Recognition of primosomal replication protein N by an antibody Fv

An arginine stands on one strand of the target, primosomal replication protein N from a gammaproteobacterium, where it can offer a binder a positive charge, hydrogen bond donors and a flat surface for stacking. Nearby lie a glutamate, a lysine, glutamines and a nonpolar patch of leucine and proline.

Target sequence: MVVNPGNGGQPDNQLVLTGQLLKSAEVRTTPAGIPIARFVIAHQSRRSEAGQVRDVECRMSVVASGQALSAAVRQQPPGTWLKVTGFLSRAGYRAPDLRVALHALKIETVEIPVE

Starting Fv: VH: EVQLQQSGPELVQPGASVKISCKTSGYNLKNFIMHWVKQSHGKSLEWIGGIKVHTDKTSYKQSFKDKATLTVDKSSSTAYMELNSLTSEDSAVYYCATLWFLYWGQGTLVTVSA VL: DILLTQSPAILSVSPGERVSFSCRASQSIDDKLHWFQQRINGSPRLLIEYADELESGIPSRFSGSGSGTDFTLTINSVESEDIADYYCQQRSWDRATFGSGTKLEIK

Backbone model:
Amino acid sequence: MVVNPGNGGQPDNQLVLTGQLLKSAEVRTTPAGIPIARFVIAHQSRRSEAGQVRDVECRMSVVASGQALSAAVRQQPPGTWLKVTGFLSRAGYRAPDLRVALHALKIETVEIPVE
Amino acid sequence: EVQLQQSGPELVQPGASVKISCKTSGYNLKNFIMHWVKQSHGKSLEWIGGIKVHTDKTSYKQSFKDKATLTVDKSSSTAYMELNSLTSEDSAVYYCATLWFLYWGQGTLVTVSA
Amino acid sequence: DILLTQSPAILSVSPGERVSFSCRASQSIDDKLHWFQQRINGSPRLLIEYADELESGIPSRFSGSGSGTDFTLTINSVESEDIADYYCQQRSWDRATFGSGTKLEIK
């Protein structure tokens, strides 16, 4: 186990991303009775990178495990802006590329100023 | 379930105007862009413009700037496109689309007959 | 404005054949190229985002590739339900451009 002094003895793995819910979350229950919501958020922002202002976009697959997190997204319609705080993990065994999913620890609905 | 329901077919005379509606349900209308797309019979898709629902800010393809006007009524969750000074070249199916073109209306046929 | 040129205009293939659709952008658009299917009397349907990311619910026989200016949509084994027009699209926050389209016919 790799120790990270600034993160409770674990290496850093944190992501905060705000985006729009594209489709209603798909919720499945594990054999142990734990609900897991899966959904995608669409992020768009403008960023300065190497002195250049760019439009930045991505789609991020999100996994929200447990009653509280899955319930927080289950009732949200597509188009809702969500701020998701969590960590990255590999999305699946078939993806030799660096495809990841954001595993949510916190989900907040937010209003994004259009300007 | 997200649905975009467009108004029915229009048969209009040259020089008239038409206003096409796109009523939305099953999603949060705030902070969306509603896009409009033209498709003449047997021809490709042509983007007309888009409107940011929250701010009413619009963007148009240059060729449609004087032809189309996009509006939205938030209280009824309905977007509109008005086409003015119609000619036979405006005869087409018109689509609304939203959420990065993931959801589309069924199309509205506009026929301009001489 | 970005121009998208699709070729050929018509593809005619037999069921079960592999088919590829070409889309060329007038300037580099990185991987920001999207593909749509439109069946007769239907609305366009999103197939692929960002050159190669298959939309959920789309059959795995569809795939996409390319970056920069040259992009390809591939159907590995064509089925009769794939008879449709296919469009590439480039878009940003407040603008979009569609390619000219390629019609797929089954012999």
């Amino acid at each position: 186990m790799v120790v990270n002094p600034g993160n409770g003895g674990q290496p850093d793995n944190q992501l905060v991303l705000t985006g729009q819910l594209l489709k209603s979350a798909e919720v499945r229950t594990t054999p142990a009775g734990i609900p897991i919501a899966r959904f995608v958020i669409a992020h768009q922002s403008r960023r300065s990178e190497a002195g250049q202002v760019r439009d930045v976009e991505c789609r991020m697959s999100v996994v929200a495990s447990g009653q509280a997190l899955s319930a927080a997204v289950r009732q949200q319609p597509p188009g809702t802006w969500l701020k998701v705080t969590g960590f990255l993990s590999r999305a699946g065994y078939r993806a030799p590329d660096l495809r990841v999913a954001l595993h949510a620890l916190k989900i907040e609905t937010v209003e994004i100023p259009v300007e | 379930e997200v649905q975009l329901q467009q108004s029915g077919p229009e048969l209009v005379q040259p020089g008239a105007s038409v206003k096409i509606s796109c009523k939305t349900s099953g999603y949060n209308l705030k902070n969306f862009i509603m896009h409009w797309v033209k498709q003449s019979h047997g021809k490709s898709l042509e983007w007309i413009g888009g409107i940011k629902v929250h701010t009413d800010k619009t963007s148009y393809k240059q060729s449609f700037k004087d032809k189309a006007t996009l509006t939205v009524d938030k209280s009824s969750s309905t977007a509109y496109m008005e086409l003015n000074s119609l000619t036979s070249e405006d005869s087409a199916v018109y689509y609304c689309a939203t959420l990065w073109f993931l959801y589309w209306g069924q199309g509205t046929l506009v026929t301009v007959s001489a | 404005d970005i121009l998208l040129t699709q070729s050929p205009a018509i593809l005619s293939v037999s069921p079960g054949e592999r088919v590829s659709f070409s889309c060329r952008a007038s300037q580099s658009i990185d991987d920001k190229l999207h593909w749509f299917q439109q069946r007769i009397n239907g609305s366009p349907r999103l197939l692929i985002e960002y050159a190669d990311e298959l939309e959920s619910g789309i059959p795995s026989r569809f795939s996409g590739s390319g970056s920069g200016t040259d992009f390809t949509l591939t159907i590995n084994s064509v089925e009769s339900e794939d008879i449709a027009d296919y469009y590439c699209q480039q878009r940003s926050w407040d603008r979009a451009t569609f390619g000219s389209g390629t019609k797929l016919e089954i012999k």

Residues marked HC or LC belong to the antibody's heavy or light chain, and unmarked ones to the target. Numbering is sequential along each chain. All structures are computed, and every verdict on binding is a prediction, with no measurement behind it.

At the outset, the arginine, Arg59, pairs with LC Glu49 and lies against LC Tyr50 and HC Trp100. Lys23 meets LC Glu55 and LC Ser56, while the heavy chain covers Leu22, Pro78 and Gly79. Each trial is compared with the parent, the best design up to that point.

Trial 1 makes the replacements HC N28G, T55N and W100Y. HC Asn28 rests on Gly79 and Thr80 and bonds backbone to backbone with Pro78, HC Thr55 touches Val114, and HC Trp100 lies on Ala42 and Arg59. With these changes, the binder is expected to bind more tightly, and it becomes the parent. HC Gly28 keeps the backbone bond, and HC Asn55 has no lasting contact. HC Tyr100 packs against Leu22 and Ala42 and hydrogen-bonds to Gln20. A smaller ring with a polar tip may suit this mixed surface, though the credit is shared.

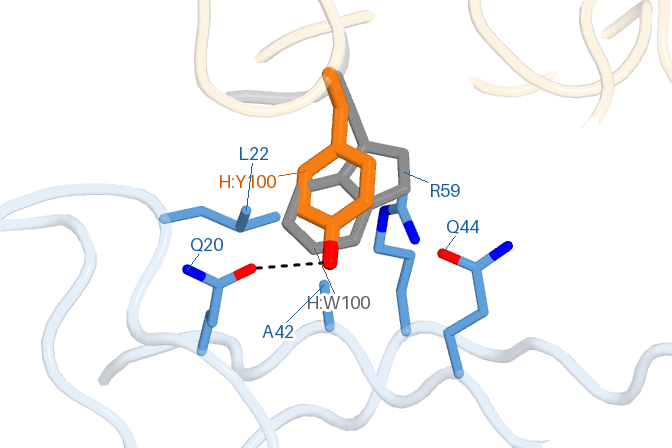
HC W100Y beside Gln20, Leu22, Ala42 and Arg59, with the old side chain gray, the new one orange and target residues blue. Each close-up shows one of several predicted models, with close polar atoms joined by dashes; the text goes by what most predictions agree on, which may be fewer bonds.

Trial 2 combines HC F32Y, H54T and Y103F. HC Phe32 grazes Gln20 and HC His54 grazes Glu115, while HC Tyr103 packs on Pro78 and hydrogen-bonds to the Leu22 backbone. Per the model, the set probably lowers affinity sharply. HC Tyr32 still only grazes Gln20, and HC Thr54 meets Val114. HC Phe103 stays on Pro78 but has no hydroxyl for Leu22, a likely cost because a covered backbone group needs a partner.

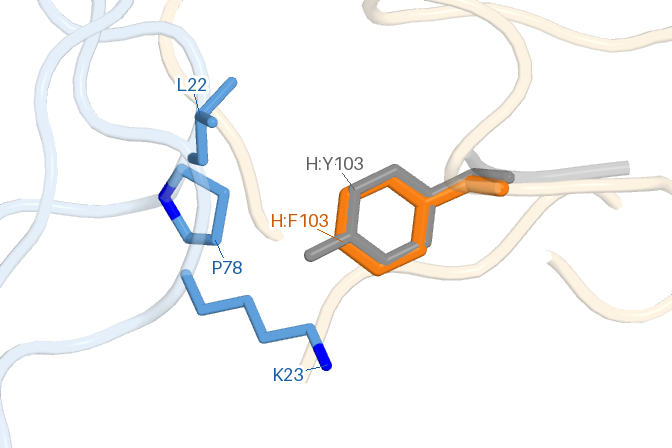
HC Y103F beside Leu22, Lys23 and Pro78.

Trial 3 introduces HC G28D, L99M and Y100W. HC Gly28 bonds to the Pro78 backbone, HC Leu99 covers Leu22, Pro78 and Gly79, and HC Tyr100 touches Gln20, Leu22 and Ala42. The combination is a large predicted loss for binding. No reliable pose emerges, so the cause is open; the tryptophan, at least, was compatible with the starting complex.

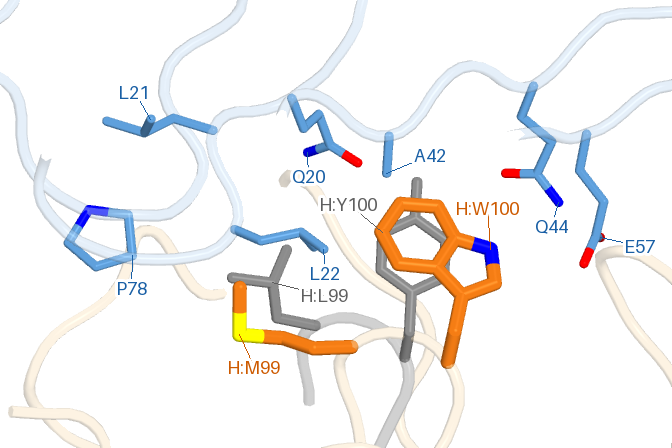
HC Y100W and L99M near Gln20, Leu22, Ala42 and Pro78.

Trial 4 pairs LC Y50K with S56Y. LC Tyr50 lies on Glu57 and Arg59 and hydrogen-bonds to the former, while LC Ser56 holds Lys23 through side chain and backbone. Relative to the parent, the pair seems in the model to strongly disfavor complex formation. The variant cannot be placed with confidence. Lysine may be repelled by Arg59, and tyrosine may be too long to bond as serine does.

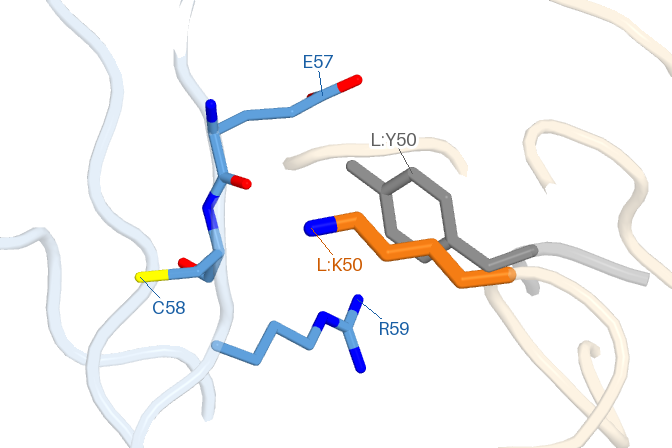
LC Y50K beside Glu57, Cys58 and Arg59.

Trial 5 tests HC Y27W, HC L102N and LC S56N. HC Tyr27 brushes Pro77 and Pro78, HC Leu102 packs against Leu22 and Lys23, and LC Ser56 bonds to Lys23. With these replacements, the binder is expected to bind far less tightly. Its position is again uncertain, but a polar amide plausibly makes a poor cover for Leu22 and the hydrocarbon stem of Lys23.

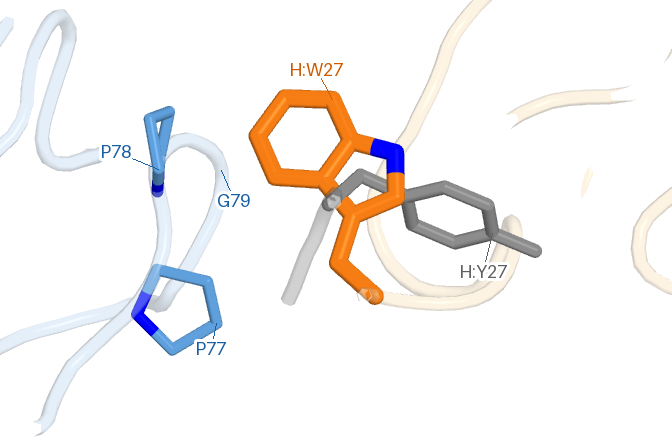
HC Y27W superimposed on the parent's pose, near Pro77, Pro78 and Gly79.

Trial 6 makes HC Y103W and LC R91H. HC Tyr103 bridges the Leu22 backbone and Pro78, and LC Arg91 sits close to the like-charged Arg59. Per the model, the pair probably lowers affinity. LC His91 leaves the interface. HC Trp103 preserves the bond to Leu22 but shifts from Pro78 to Lys23, and the HC Gly28 backbone bond disappears. The larger ring may disturb the fit by more than any relief of repulsion repays.

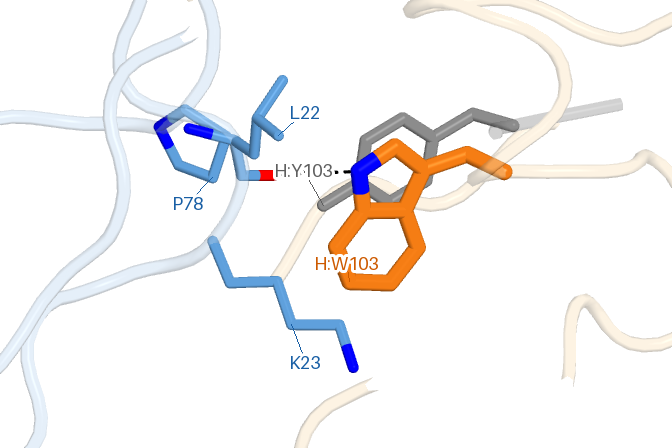
HC Y103W beside Leu22, Lys23 and Pro78.

Trial 7 combines LC K32N and E55Q. LC Lys32 forms a salt bridge with Glu57, and LC Glu55 lightly touches Lys23. The pair is a major computed loss for binding. Neither amide holds a contact, and the HC Gly28 bond is lost too. Both replacements remove a charge that faces an opposite one, so weaker electrostatic complementarity is the likely reason.

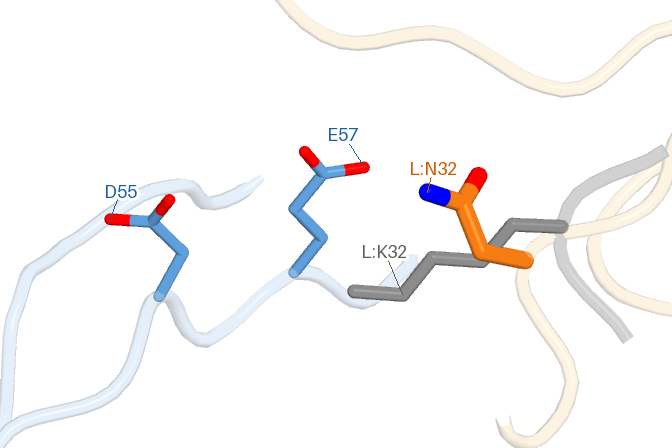
LC K32N near the target's Asp55 and Glu57.

Trial 8 introduces HC F32L and Y103V. HC Phe32 skims Gln20, and HC Tyr103 engages Leu22 and Pro78. Against the parent, the pair is predicted to strongly disfavor complex formation. HC Leu32 makes only glancing contacts, HC Val103 makes no steady one, and HC Leu99 slips off Leu22 and Pro78. Valine is probably too short to fill the tyrosine's place, and it cannot bond through its side chain.

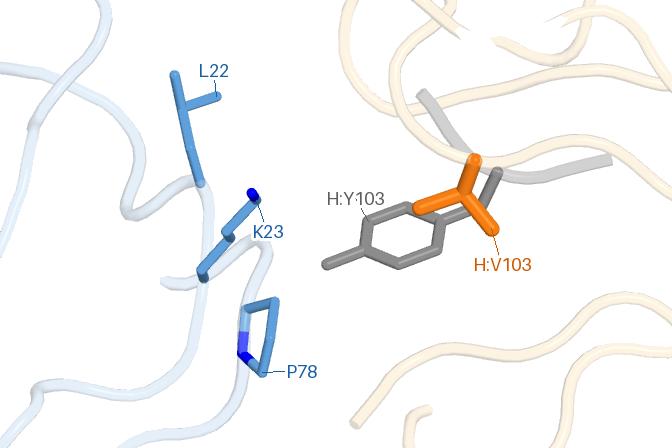
HC Y103V near Leu22, Lys23 and Pro78.

Trial 9 tests HC F32S, HC L99I and LC Y50V. HC Phe32 is at the edge of Gln20, HC Leu99 spans Leu22, Pro78 and Gly79, and LC Tyr50 covers Glu57 and Arg59. With these changes, the binder is expected to bind much less tightly. HC Ser32 bonds to Gln20 as HC Tyr100 lets go of it, and HC Ile99 misses Gly79. LC Val50 loses contact, and the LC Lys32 salt bridge breaks. Uncovering the charged pair may be the main cost.

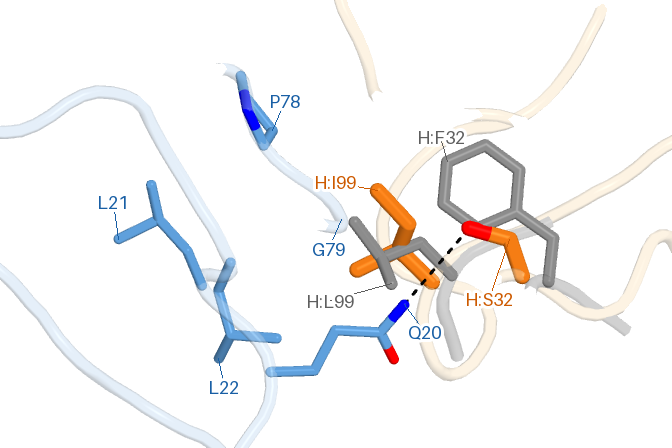
HC L99I and F32S near Gln20, Leu22, Pro78 and Gly79.

Trial 10 makes HC K30L, HC Y100I and LC Y50R. HC Lys30 touches Glu111, HC Tyr100 meets Gln20, Leu22 and Ala42, and LC Tyr50 rests on Glu57 and Arg59. Per the model, the set probably lowers affinity greatly. HC Leu30 loses contact, and HC Ile100 only skims Ala42 and Arg59. LC Arg50 pairs with Glu57, but LC Lys32 no longer does. One salt bridge is thus traded for another while aromatic packing is given up, which may explain the result.

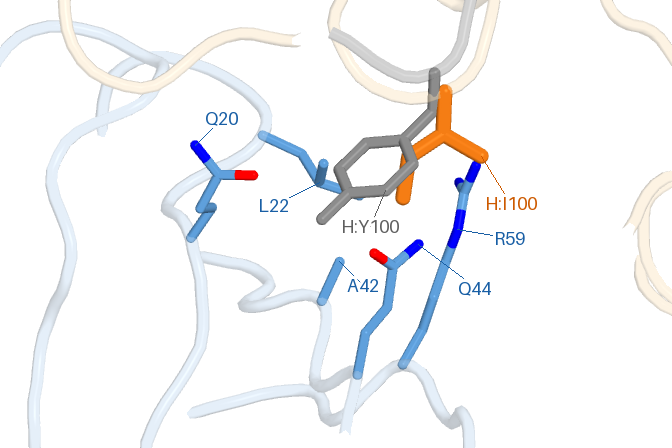
HC Y100I near Gln20, Leu22, Ala42 and Arg59.

Trial 11 combines HC V53A, LC S92T and LC W93M. Only LC Trp93 reaches the target, brushing Gln44. The set is a predicted gain for binding and becomes the parent. HC Ala53 and LC Thr92 stay out of contact, while LC Met93 packs against Gln44 and the target's Asp55. A flexible chain may settle here more easily than a rigid indole. HC Asn31 also gains a bond to the Gly79 backbone as HC Gly28 loses its bond to Pro78, so indirect effects may contribute.

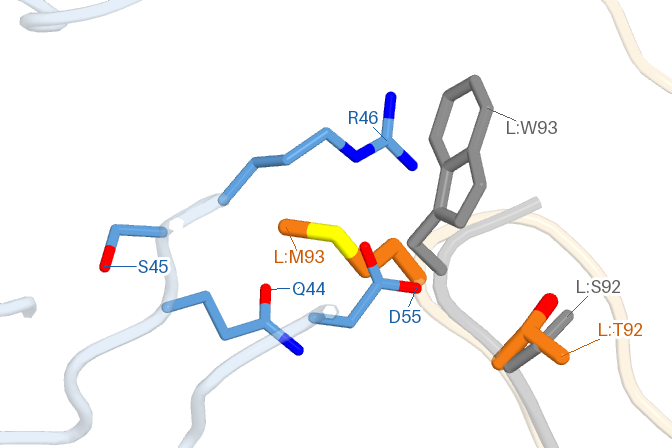
LC W93M and S92T near the target's Gln44, Arg46 and Asp55.

Trial 12 introduces HC I33V, LC D52T and LC E55D. The first two sites have no steady contact, and LC Glu55 just reaches Lys23. Relative to the parent, the set seems in the model to leave complex formation essentially unaffected, and it is not kept. HC Val33 and LC Thr52 remain apart from the target, while LC Asp55 forms a salt bridge with Lys23. Lost links from HC Lys30 to Glu111 and from HC Asn31 to Gln20 may offset it.

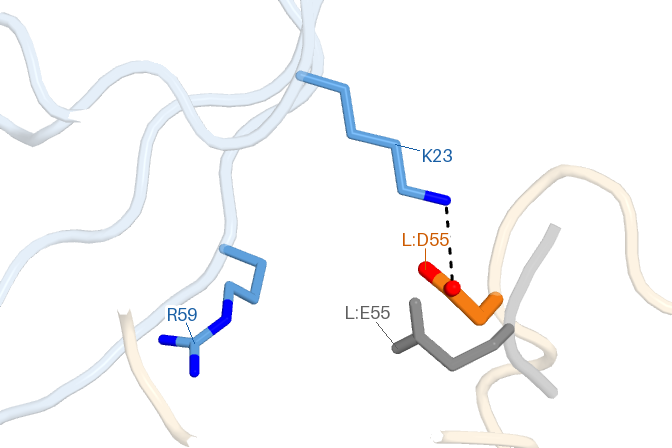
LC E55D near Lys23 and Arg59.

Trial 13 pairs HC Y27V with L99Q. HC Tyr27 lies on Pro77 and Pro78, and HC Leu99 touches Gln20, Leu22, Pro78 and Gly79. With this pair, the binder is expected to bind far less tightly. HC Val27 retains only Pro78, HC Gln99 merely brushes Gln20, and HC Tyr100 loses its bond to Gln20. A polar side chain probably cannot stand in for leucine on this largely nonpolar patch.

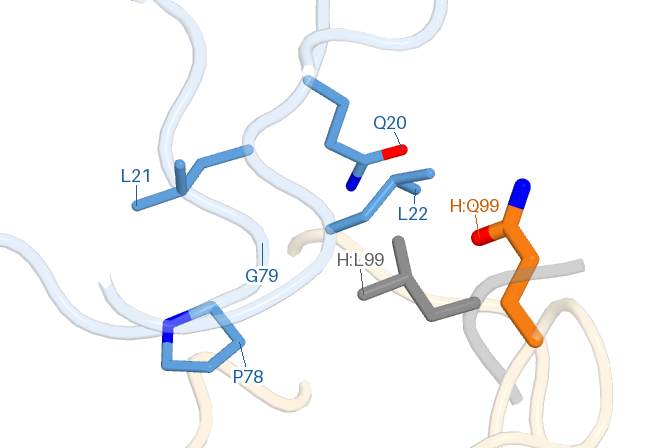
HC L99Q near Gln20, Leu22, Pro78 and Gly79.

Trial 14 tests LC I29V and M93W. LC Ile29 is off the interface, and LC Met93 lies against Gln44 and the target's Asp55. Per the model, the pair probably lowers affinity. LC Val29 makes no contact, LC Trp93 keeps only Gln44, and HC Asn31 releases Gly79. This supports a preference for methionine, although the accompanying valine prevents a clean test.

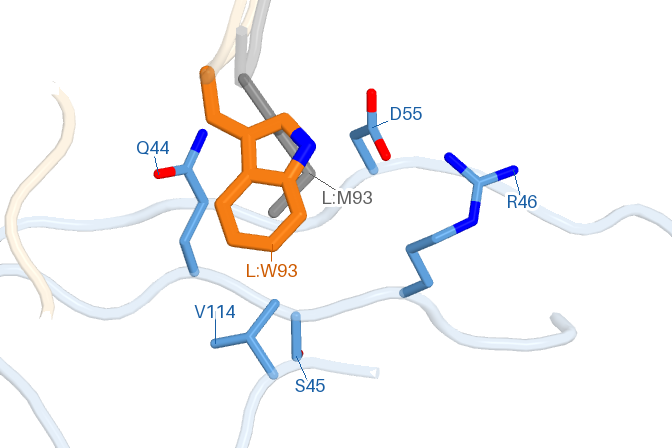
LC M93W near the target's Gln44, Arg46 and Asp55.

Trial 15 makes HC F32Y, HC L102Y and LC S56L. HC Phe32 now rests on Gly79, HC Leu102 covers Leu22 and Lys23, and LC Ser56 bonds to Lys23. The set is a predicted loss for binding. HC Tyr102 keeps the leucine's partners, but HC Tyr32 leaves Gly79 and LC Leu56 only grazes Lys23. The missing serine hydroxyl and the looser hold on Gly79 are plausible causes.

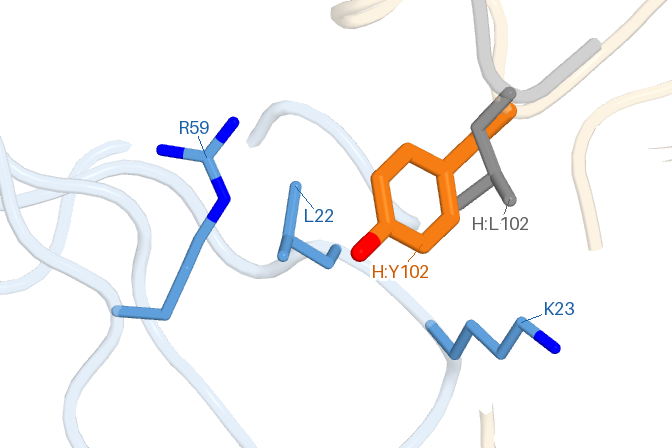
HC L102Y beside Leu22, Lys23 and Arg59.

Trial 16 combines HC L29G and LC E55D. HC Leu29 has no steady contact, and LC Glu55 skims Lys23. Compared with the parent, the pair is predicted to favor complex formation, and it is carried forward. LC Asp55 again forms a salt bridge with Lys23. HC Gly29 touches nothing, but HC Tyr27 moves from the prolines onto Gly79 and bonds to Gln20, and HC Gly28 regains Pro78. Since the aspartate brought no net gain in trial 12, a more pliable loop may be part of the explanation.

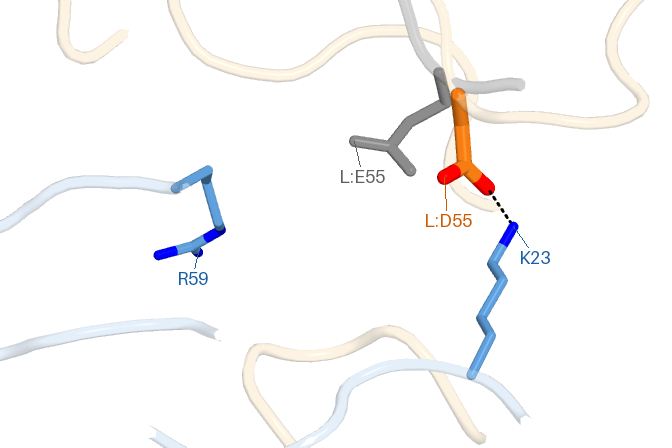
LC E55D beside Lys23 and Arg59.

Trial 17 introduces HC N31I and Y103I. HC Asn31 now only brushes Ile112, while HC Tyr103 holds Leu22 and Pro78. With these replacements, the binder is expected to bind less tightly. HC Ile31 is equally peripheral, HC Ile103 loses both partners, and LC Tyr50 loses a hydrogen bond to Arg59. As with valine, a branched aliphatic chain appears unable to do the tyrosine's work.

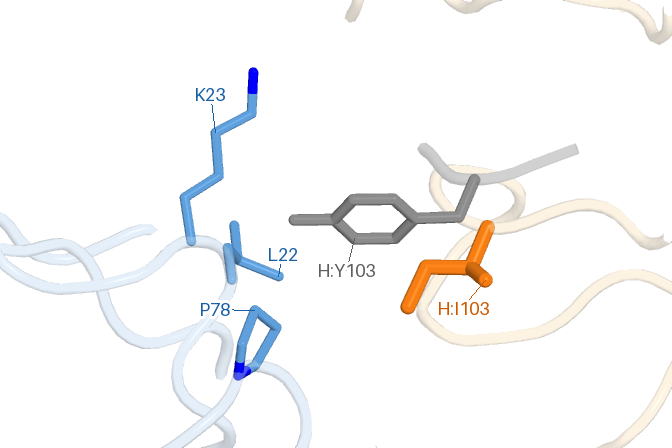
HC Y103I near Leu22, Lys23 and Pro78.

Trial 18 tests HC Y27M, Y100L and Y103H. HC Tyr27 engages Gln20 and Gly79, HC Tyr100 packs on Leu22, Ala42 and Gln44 and now bonds to the last, and HC Tyr103 spans Leu22 and Pro78. Per the model, the set probably lowers affinity. HC Met27 skims the prolines, HC Leu100 keeps only Leu22, and HC His103 bonds to the Leu22 backbone without packing on Pro78. New backbone bonds from HC Gly28 and HC Asn31 apparently fail to compensate.

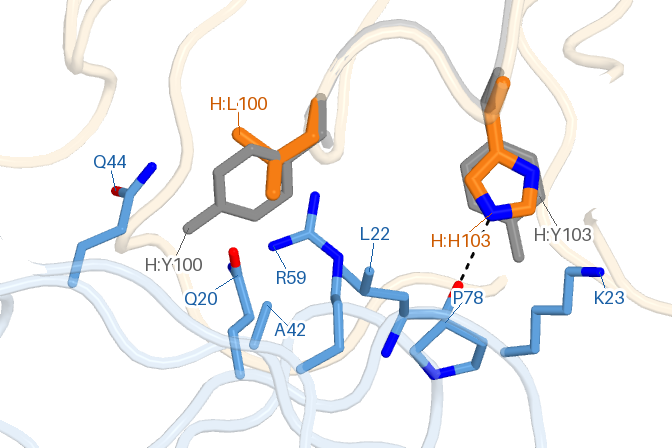
HC Y100L and Y103H near Gln20, Leu22, Ala42, Gln44 and Pro78.

The best design overall comes from trial 16. It carries HC N28G, L29G, V53A, T55N and W100Y with LC E55D, S92T and W93M. Its interface is confidently modelled, and its predicted binding is far better than that of the starting Fv.

Final Fv: VH: EVQLQQSGPELVQPGASVKISCKTSGYGGKNFIMHWVKQSHGKSLEWIGGIKAHNDKTSYKQSFKDKATLTVDKSSSTAYMELNSLTSEDSAVYYCATLYFLYWGQGTLVTVSA VL: DILLTQSPAILSVSPGERVSFSCRASQSIDDKLHWFQQRINGSPRLLIEYADELDSGIPSRFSGSGSGTDFTLTINSVESEDIADYYCQQRTMDRATFGSGTKLEIK

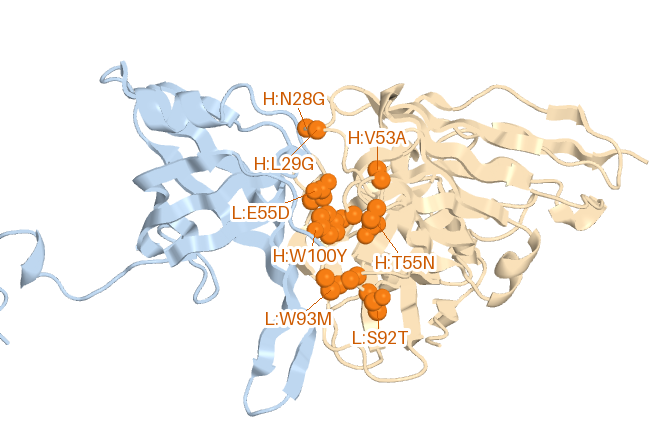
The final complex, with the target pale blue, the binder pale orange and side chains that differ from the start shown as orange spheres.

Because replacements were always tested in groups, the preferences of single positions are inferences. On the patch around Leu22 and Pro78, the predictions favor leucine at HC 99, a nonpolar side chain such as leucine at HC 102, and tyrosine at HC 103, the only residue tried there that both bonds to the Leu22 backbone and packs on Pro78. They also favor tyrosines at HC 27 and HC 100, which combine packing with hydrogen bonds to Gln20 and Gln44, and glycines at HC 28 and HC 29.

Across the charged part of the site, the predictions favor tyrosine at LC 50 over Glu57 and Arg59, flanked by LC Lys32 and LC Glu49 as counter-charges. Lys23 is best met by an acid at LC 55, probably aspartate, and by serine at LC 56, while methionine at LC 93 suits Gln44 and the target's Asp55. The predictions disfavor polar side chains at HC 99 and HC 102, neutral amides in place of the counter-charges, a positive charge at LC 50, and aliphatic substitutes for the interface tyrosines.